Engineer: Which surface of the bacterial tellurite resistance protein TerB does this antibody Fv cover?

Target: MAQWRDVAKAFALADGHISQKEVDVLRKALFADGRISKSELDFLKEIKKEATSSVQLLDALIADCEKSLD

Starting design: VH: EVQLVQSGAEVKKPGESLKISCKGSGYSFTSHFIGWVRQMPGKGLEWMGDIQPGTSYTTYSEKFKVQVTISADKSISTAYLQWSSLKASDTAMYYCARVLVKDEDSLLLLFDYWGQGTLVTVSS VL: DIVMTQTPLSLSVTPGQPASISCRSSQSLEDYGGYNLLHWYLQKPGQSPQLLIYKASNRASGVPDRFSGSGSGTDFTLKISRVEAEDVGVYYCSQGFDPSPTFGQGTKVEIK

The predicted pose of the binder on its target:
Amino acid sequence: MAQWRDVAKAFALADGHISQKEVDVLRKALFADGRISKSELDFLKEIKKEATSSVQLLDALIADCEKSLD
Amino acid sequence: EVQLVQSGAEVKKPGESLKISCKGSGYSFTSHFIGWVRQMPGKGLEWMGDIQPGTSYTTYSEKFKVQVTISADKSISTAYLQWSSLKASDTAMYYCARVLVKDEDSLLLLFDYWGQGTLVTVSS
Amino acid sequence: DIVMTQTPLSLSVTPGQPASISCRSSQSLEDYGGYNLLHWYLQKPGQSPQLLIYKASNRASGVPDRFSGSGSGTDFTLKISRVEAEDVGVYYCSQGFDPSPTFGQGTKVEIK
């Protein structure tokens, strides 16, 4: 079954390059309820590991997620 | 029941500042984004931007990002739309809406509940 | 931005007759999981918009079953099987696929 994380990952990694727009999509999805779970943080780190370029755009989002970790 | 209650109608002159409000109730205010939608007289709907009140993370339409500021005060469950210098072309109805950005299966941007609107009239 | 195009822009309907509104998007709204992120809103005269249909075909709570949505990819349709006086207003399609949602121009539905 598709899950929103599979959809978000496919969107973010479509060409392997992380853009600010893709970071914005991920941020909206991850902060939908204003809080972050450990599994959501791990999901974001998985995306960073699999991306091929501009991965540093994810670093601020990862830091914000770590700060908001529930 | 979810409610979004907006501040009252405004009559302003060009160059004046304005801040309109949207107060949410009936749900956890920080559990959803709040979006702002413009409707010019006799025209359709335009998304202006949205905010997650819990984090203050804000997204703007390219058209509006230099024209308005979106903010929130989560302690009073209120989101704001503001202009530093109004133009006659800002005359419009402004709606706030609660935004569902995901469900279990998908990412979606869905406006599931709407405020009653704030009419802003800017004239010389 | 994803451009949303509605046809017709105005529709005059005899009470009890069906109505059909088309919405086309400049790119596919189908996500990786096969969901079409197209929504319909109704703005009745003097009122705020209200959610009618989400993800192409799901009726929002309290929406009568005479409203149905269909379509996929770039082509979507809203149907009203039997138009009633309370259905008068402007119907908007919207895409939620992009983080910058956009709306169609609206279709004004009137009773003749």

Analyst: A mostly helical face, where hydrophobic side chains sit among charged ones, along with neighboring loops. Structures and binding changes alike are computed, reflecting a model's assessment of each variant's interface rather than measurements. Numbering is sequential along each chain, and each mutant is compared with the template, the best design so far.

Engineer: What does heavy-chain D105Y do?

Analyst: Asp105, in CDR-H3, only grazes the target's N-terminal stretch. Predicted affinity rises, and this becomes the template. Tyrosine rests against target Gln3, probably adding contact surface, although heavy-chain Lys102 loses its salt bridge to target Glu40.

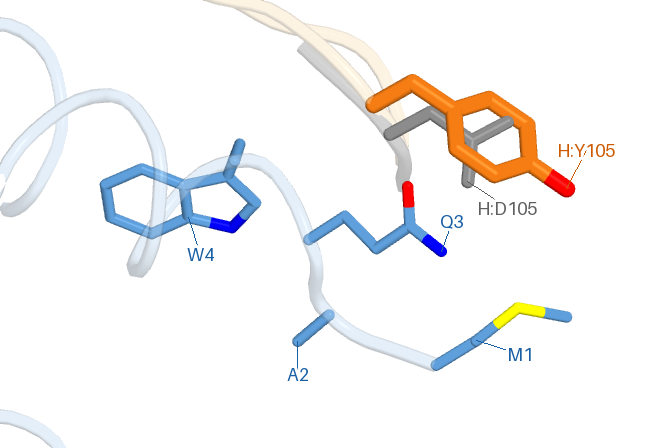
Heavy-chain D105Y, with the old side chain gray, the new one orange, and target Met1 through Trp4 blue. Throughout, dashed lines are the polar contacts of just the one model drawn; the text goes by what most predictions agree on, which may be fewer bonds.

Engineer: And light-chain D98V?

Analyst: Asp98, in CDR-L3, forms a salt bridge with target Lys21. The mutant is predicted to bind better and is kept. Valine contacts target Val25 and Lys28, suggesting that nonpolar packing suits this spot better than the charge pair. The heavy-chain bridge to target Glu40 also returns.

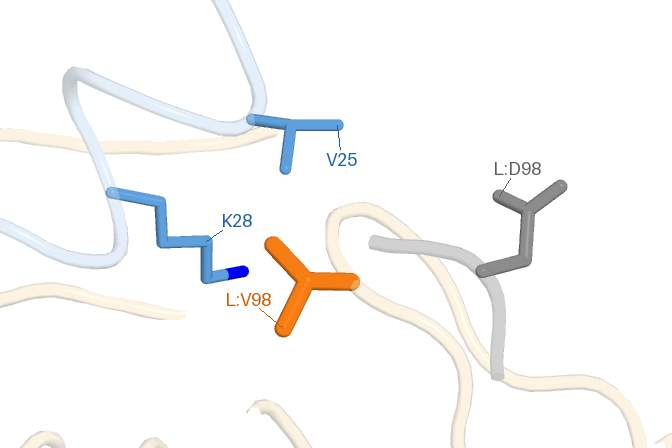
Light-chain D98V beside target Val25 and Lys28, with the old binder overlaid on the new pose.

Engineer: What about heavy-chain F33L+K102L?

Analyst: Phe33, in CDR-H1, lies against target Lys28 and Ala32. Lys102, in CDR-H3, touches target Trp4 and Ala32, hydrogen-bonds to the Ala29 backbone and pairs with Glu40. The modelled interaction gets much weaker, so the template stands. Leu33 retains only Ala32, and Leu102 only Trp4. Losing the ring, the charge or both could be responsible.

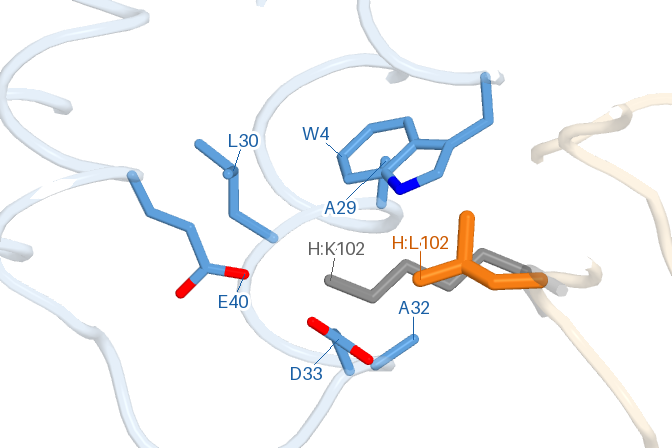
Heavy-chain K102L among target Trp4, Ala29, Ala32 and Glu40.

Engineer: How does light-chain Y35F fare?

Analyst: Tyr35, in CDR-L1, has no consistent contact with the target. Predicted affinity is essentially unchanged, and the edit is left out. Phenylalanine makes no lasting contact either, so the hydroxyl seems unimportant to the interface.

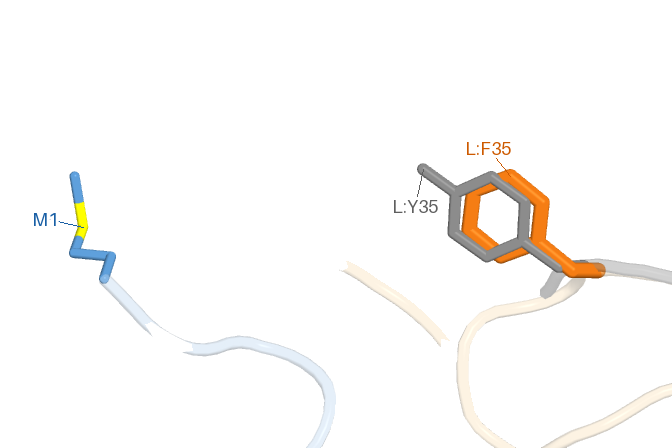
Light-chain Y35F with target Met1.

Engineer: Heavy-chain Q52W + light-chain V98M?

Analyst: Gln52, in CDR-H2, hydrogen-bonds to the backbone of target Ala32, while Val98 meets target Val25 and Lys28. Predicted affinity falls sharply, and both edits are dropped. The complex cannot be placed reliably, so contacts offer no explanation. Either larger side chain might crowd the interface.

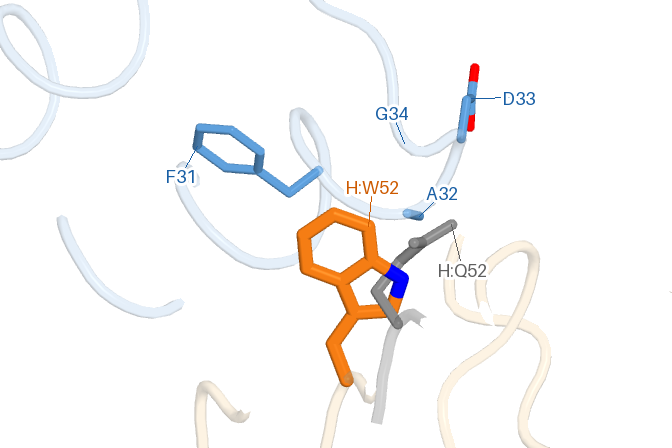
Heavy-chain Q52W with target Phe31 through Gly34.

Engineer: What happens with heavy-chain T59P+Y105S?

Analyst: In this template, Thr59 of CDR-H2 hydrogen-bonds to target Lys28, and Tyr105 only brushes target Gln3, Trp4 and Val7. The predicted effect is strongly negative, so neither is kept. Proline touches Lys28 without the hydrogen bond, and serine skims the N-terminal stretch. The lost bond, proline's backbone constraint or the missing ring could each contribute.

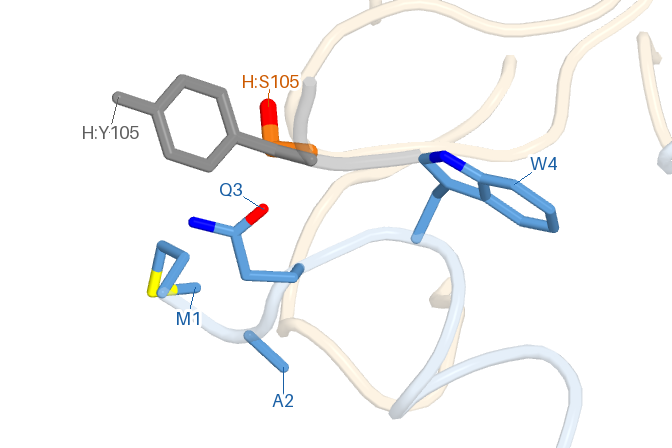
Heavy-chain Y105S near target Met1 through Trp4.

Engineer: And heavy-chain Y105G alone?

Analyst: That removes the same lightly touching tyrosine. It is predicted to impair binding severely, so tyrosine stays. Glycine grazes the same residues, but heavy-chain Glu104 loses its backbone hydrogen bond to target Trp4. With tyrosine also preferred over aspartate, its ring may help position the loop, which glycine would loosen.

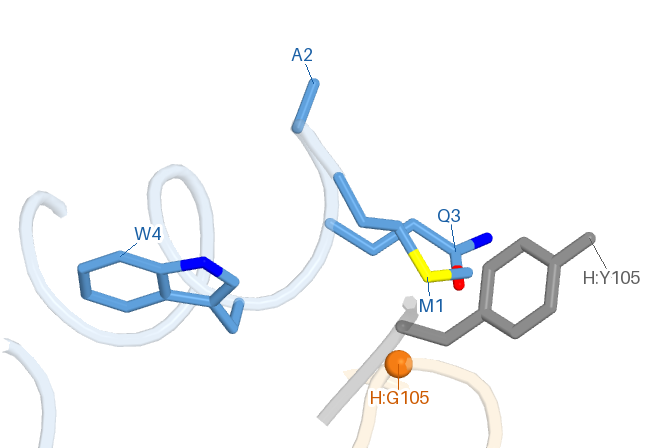
Heavy-chain Y105G alongside target Met1 through Trp4.

Engineer: What about heavy-chain K102R + light-chain P99Q?

Analyst: Lys102 engages target Trp4, Ala29, Ala32 and Glu40, and the backbone of Pro99, in CDR-L3, hydrogen-bonds to target Lys28. The modelled interaction gets stronger, and both edits enter the template. Arginine preserves lysine's contacts and adds packing against Ala29, while glutamine loses the bond and just reaches target Val25. Arginine's broad, charged tip plausibly helps, but neither edit is tested alone.

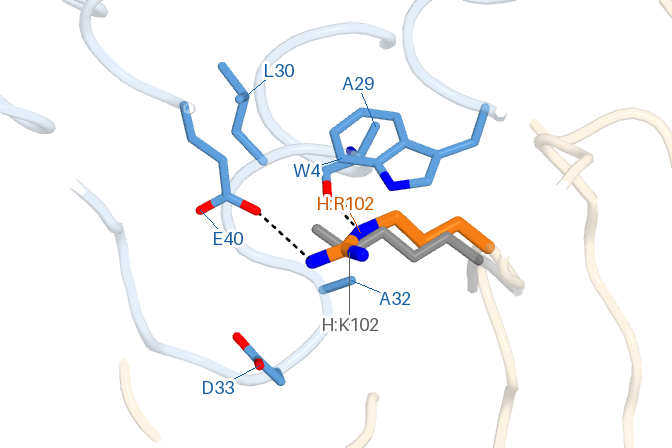
Heavy-chain K102R among target Trp4, Ala29, Ala32, Asp33 and Glu40.

Engineer: Heavy-chain F33P?

Analyst: Phe33 still covers target Lys28 and Ala32. This mutant is predicted to bind far worse and is discarded. Proline hardly reaches Ala32, suggesting that the ring's packing matters, though proline may also distort CDR-H1.

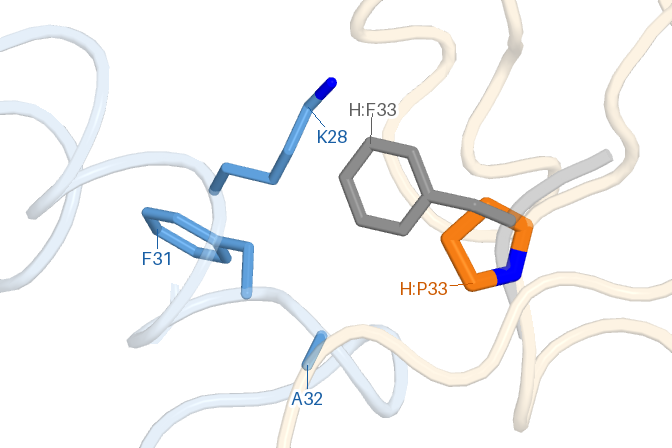
Heavy-chain F33P with target Lys28, Phe31 and Ala32.

Engineer: How about light-chain Q99I+P101S?

Analyst: Gln99 makes glancing contact with target Val25, and Pro101, also in CDR-L3, has no regular target partner. The predicted effect is positive, and both are carried forward. Isoleucine nestles against target Lys21, Asp24 and Val25, while serine gains no stable contact. Heavy-chain Arg102 adds a salt bridge to target Asp33, and light-chain Phe97 reaches target Val7. Fuller nonpolar packing is a likely reason, although serine could help by reshaping the loop.

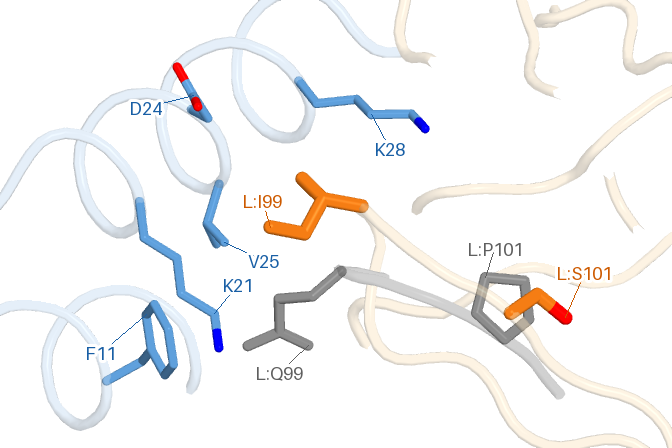
Light-chain Q99I+P101S with target Phe11, Lys21, Asp24, Val25 and Lys28.

Engineer: Heavy-chain D103Q + light-chain V98L?

Analyst: Asp103, in CDR-H3, brushes target Trp4. Val98 contacts target Val25 and Lys28, with a backbone hydrogen bond to the latter. Predicted affinity falls steeply, leaving the template as it is. Both replacements keep the same contacts, which leaves the loss unexplained and neither edit singled out.

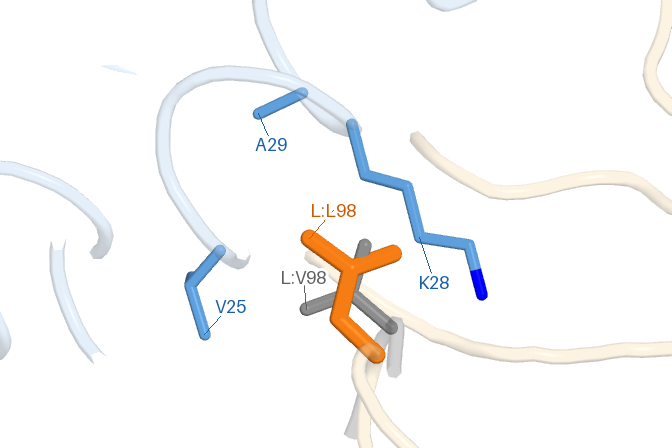
Light-chain V98L beside target Val25, Lys28 and Ala29.

Engineer: What does heavy-chain L107W do?

Analyst: Leu107, in CDR-H3, sits against target Trp4, Ala8 and Ala29. The modelled interaction gets far weaker, so leucine remains. Tryptophan additionally reaches target Val25 and Leu26, but light-chain Phe97 loses target Val7, Phe11 and Val25. The bulky ring probably gains its contacts at that neighbor's expense.

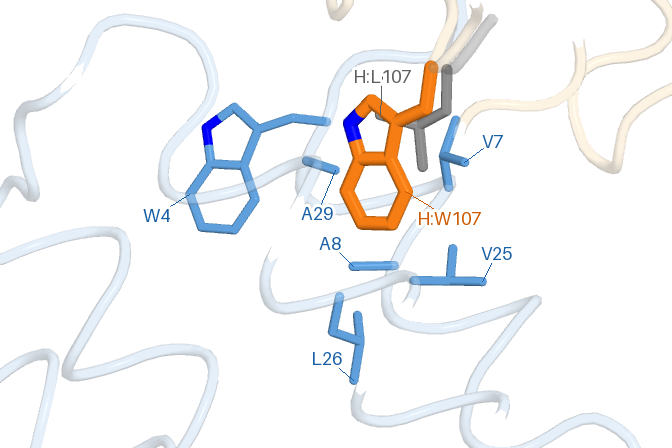
Heavy-chain L107W among target Trp4, Ala8, Val25, Leu26 and Ala29.

Engineer: And heavy-chain E104Q?

Analyst: Glu104, in CDR-H3, bonds backbone to backbone with target Trp4. The predicted effect is about neutral, and the edit is not adopted. Glutamine keeps that bond and adds one to the backbone of target Gln3, so the charge appears dispensable.

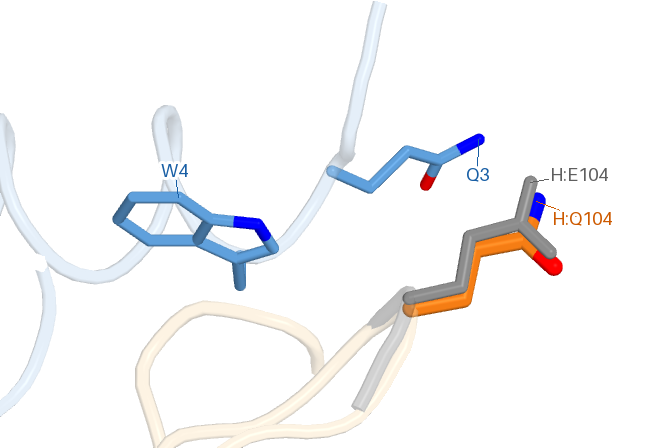
Heavy-chain E104Q with target Gln3 and Trp4.

Engineer: Heavy-chain E104D?

Analyst: This shortens the glutamate whose backbone holds target Trp4. Predicted affinity stays roughly level, and the template is unchanged. Aspartate makes the same backbone bonds as glutamine, suggesting that length matters little.

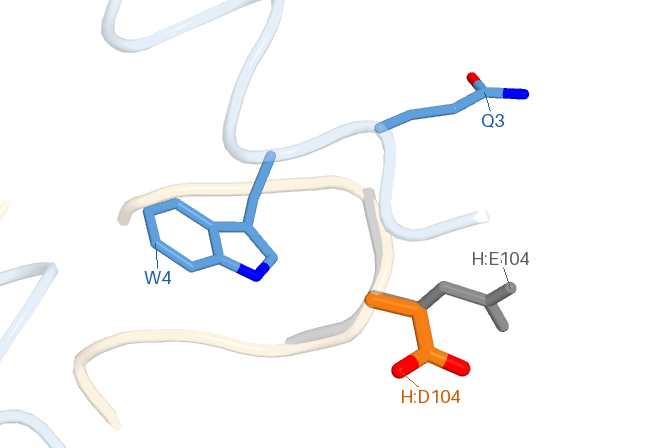
Heavy-chain E104D beside target Gln3 and Trp4.

Engineer: Heavy-chain E104H?

Analyst: This puts a ring at the same backbone contact with target Trp4. It is predicted to bind about equally well, so glutamate stays. Histidine keeps the bond and adds packing and a hydrogen bond with target Gln3. Those additions may be too exposed to water to count.

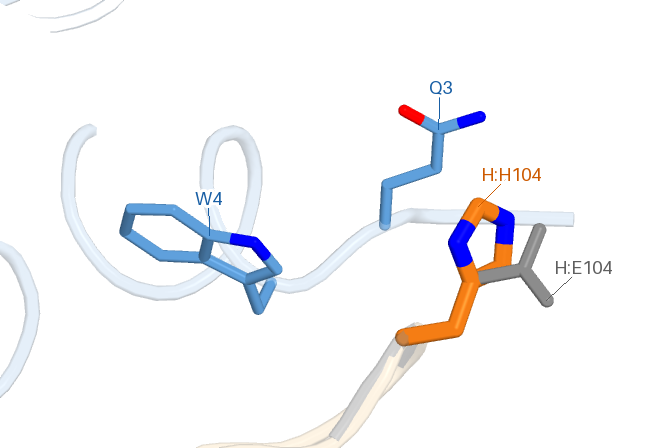
Heavy-chain E104H near target Gln3 and Trp4.

Engineer: Which design comes out best?

Analyst: The one with heavy-chain K102R+D105Y and light-chain D98V+P99I+P101S. It is predicted to bind far better than the start, with a confidently modelled interface.

Final design: VH: EVQLVQSGAEVKKPGESLKISCKGSGYSFTSHFIGWVRQMPGKGLEWMGDIQPGTSYTTYSEKFKVQVTISADKSISTAYLQWSSLKASDTAMYYCARVLVRDEYSLLLLFDYWGQGTLVTVSS VL: DIVMTQTPLSLSVTPGQPASISCRSSQSLEDYGGYNLLHWYLQKPGQSPQLLIYKASNRASGVPDRFSGSGSGTDFTLKISRVEAEDVGVYYCSQGFVISSTFGQGTKVEIK

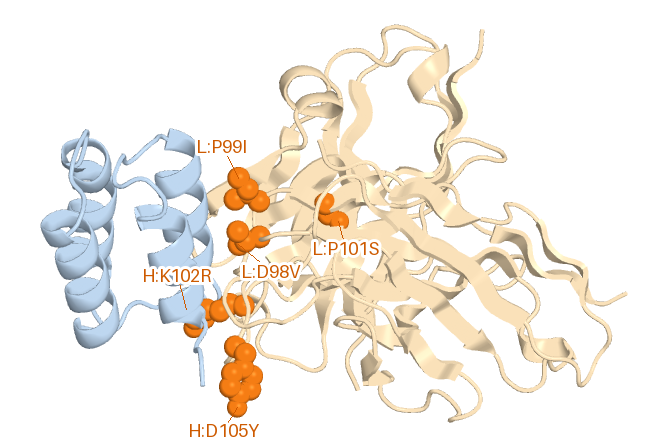
The final complex, with the target pale blue, the binder pale orange, and side chains that differ from the start as orange spheres.

Engineer: What does this target want from a binder?

Analyst: The predictions favor surrounding target Lys28 with heavy-chain partners: aromatic Phe33 and Tyr57, acidic Asp50 and hydrogen-bonding Thr59. They also favor a long, positive side chain at heavy-chain 102, facing target Asp33 and Glu40, and tyrosine at heavy-chain 105 beside the target's N-terminus. Heavy-chain 104 holds target Trp4 through its backbone and tolerates several side chains.

Across the hydrophobic patch from target Trp4 to Val25, the predictions favor modest aliphatic residues: heavy-chain Leu107 and light-chain Val98 and Ile99, with room left for light-chain Phe97. They argue against tryptophan at heavy-chain 107, proline at heavy-chain 33 and glycine at heavy-chain 105. Longer side chains at light-chain 98 and an uncharged heavy-chain 102 also look risky, though that evidence comes only from paired edits.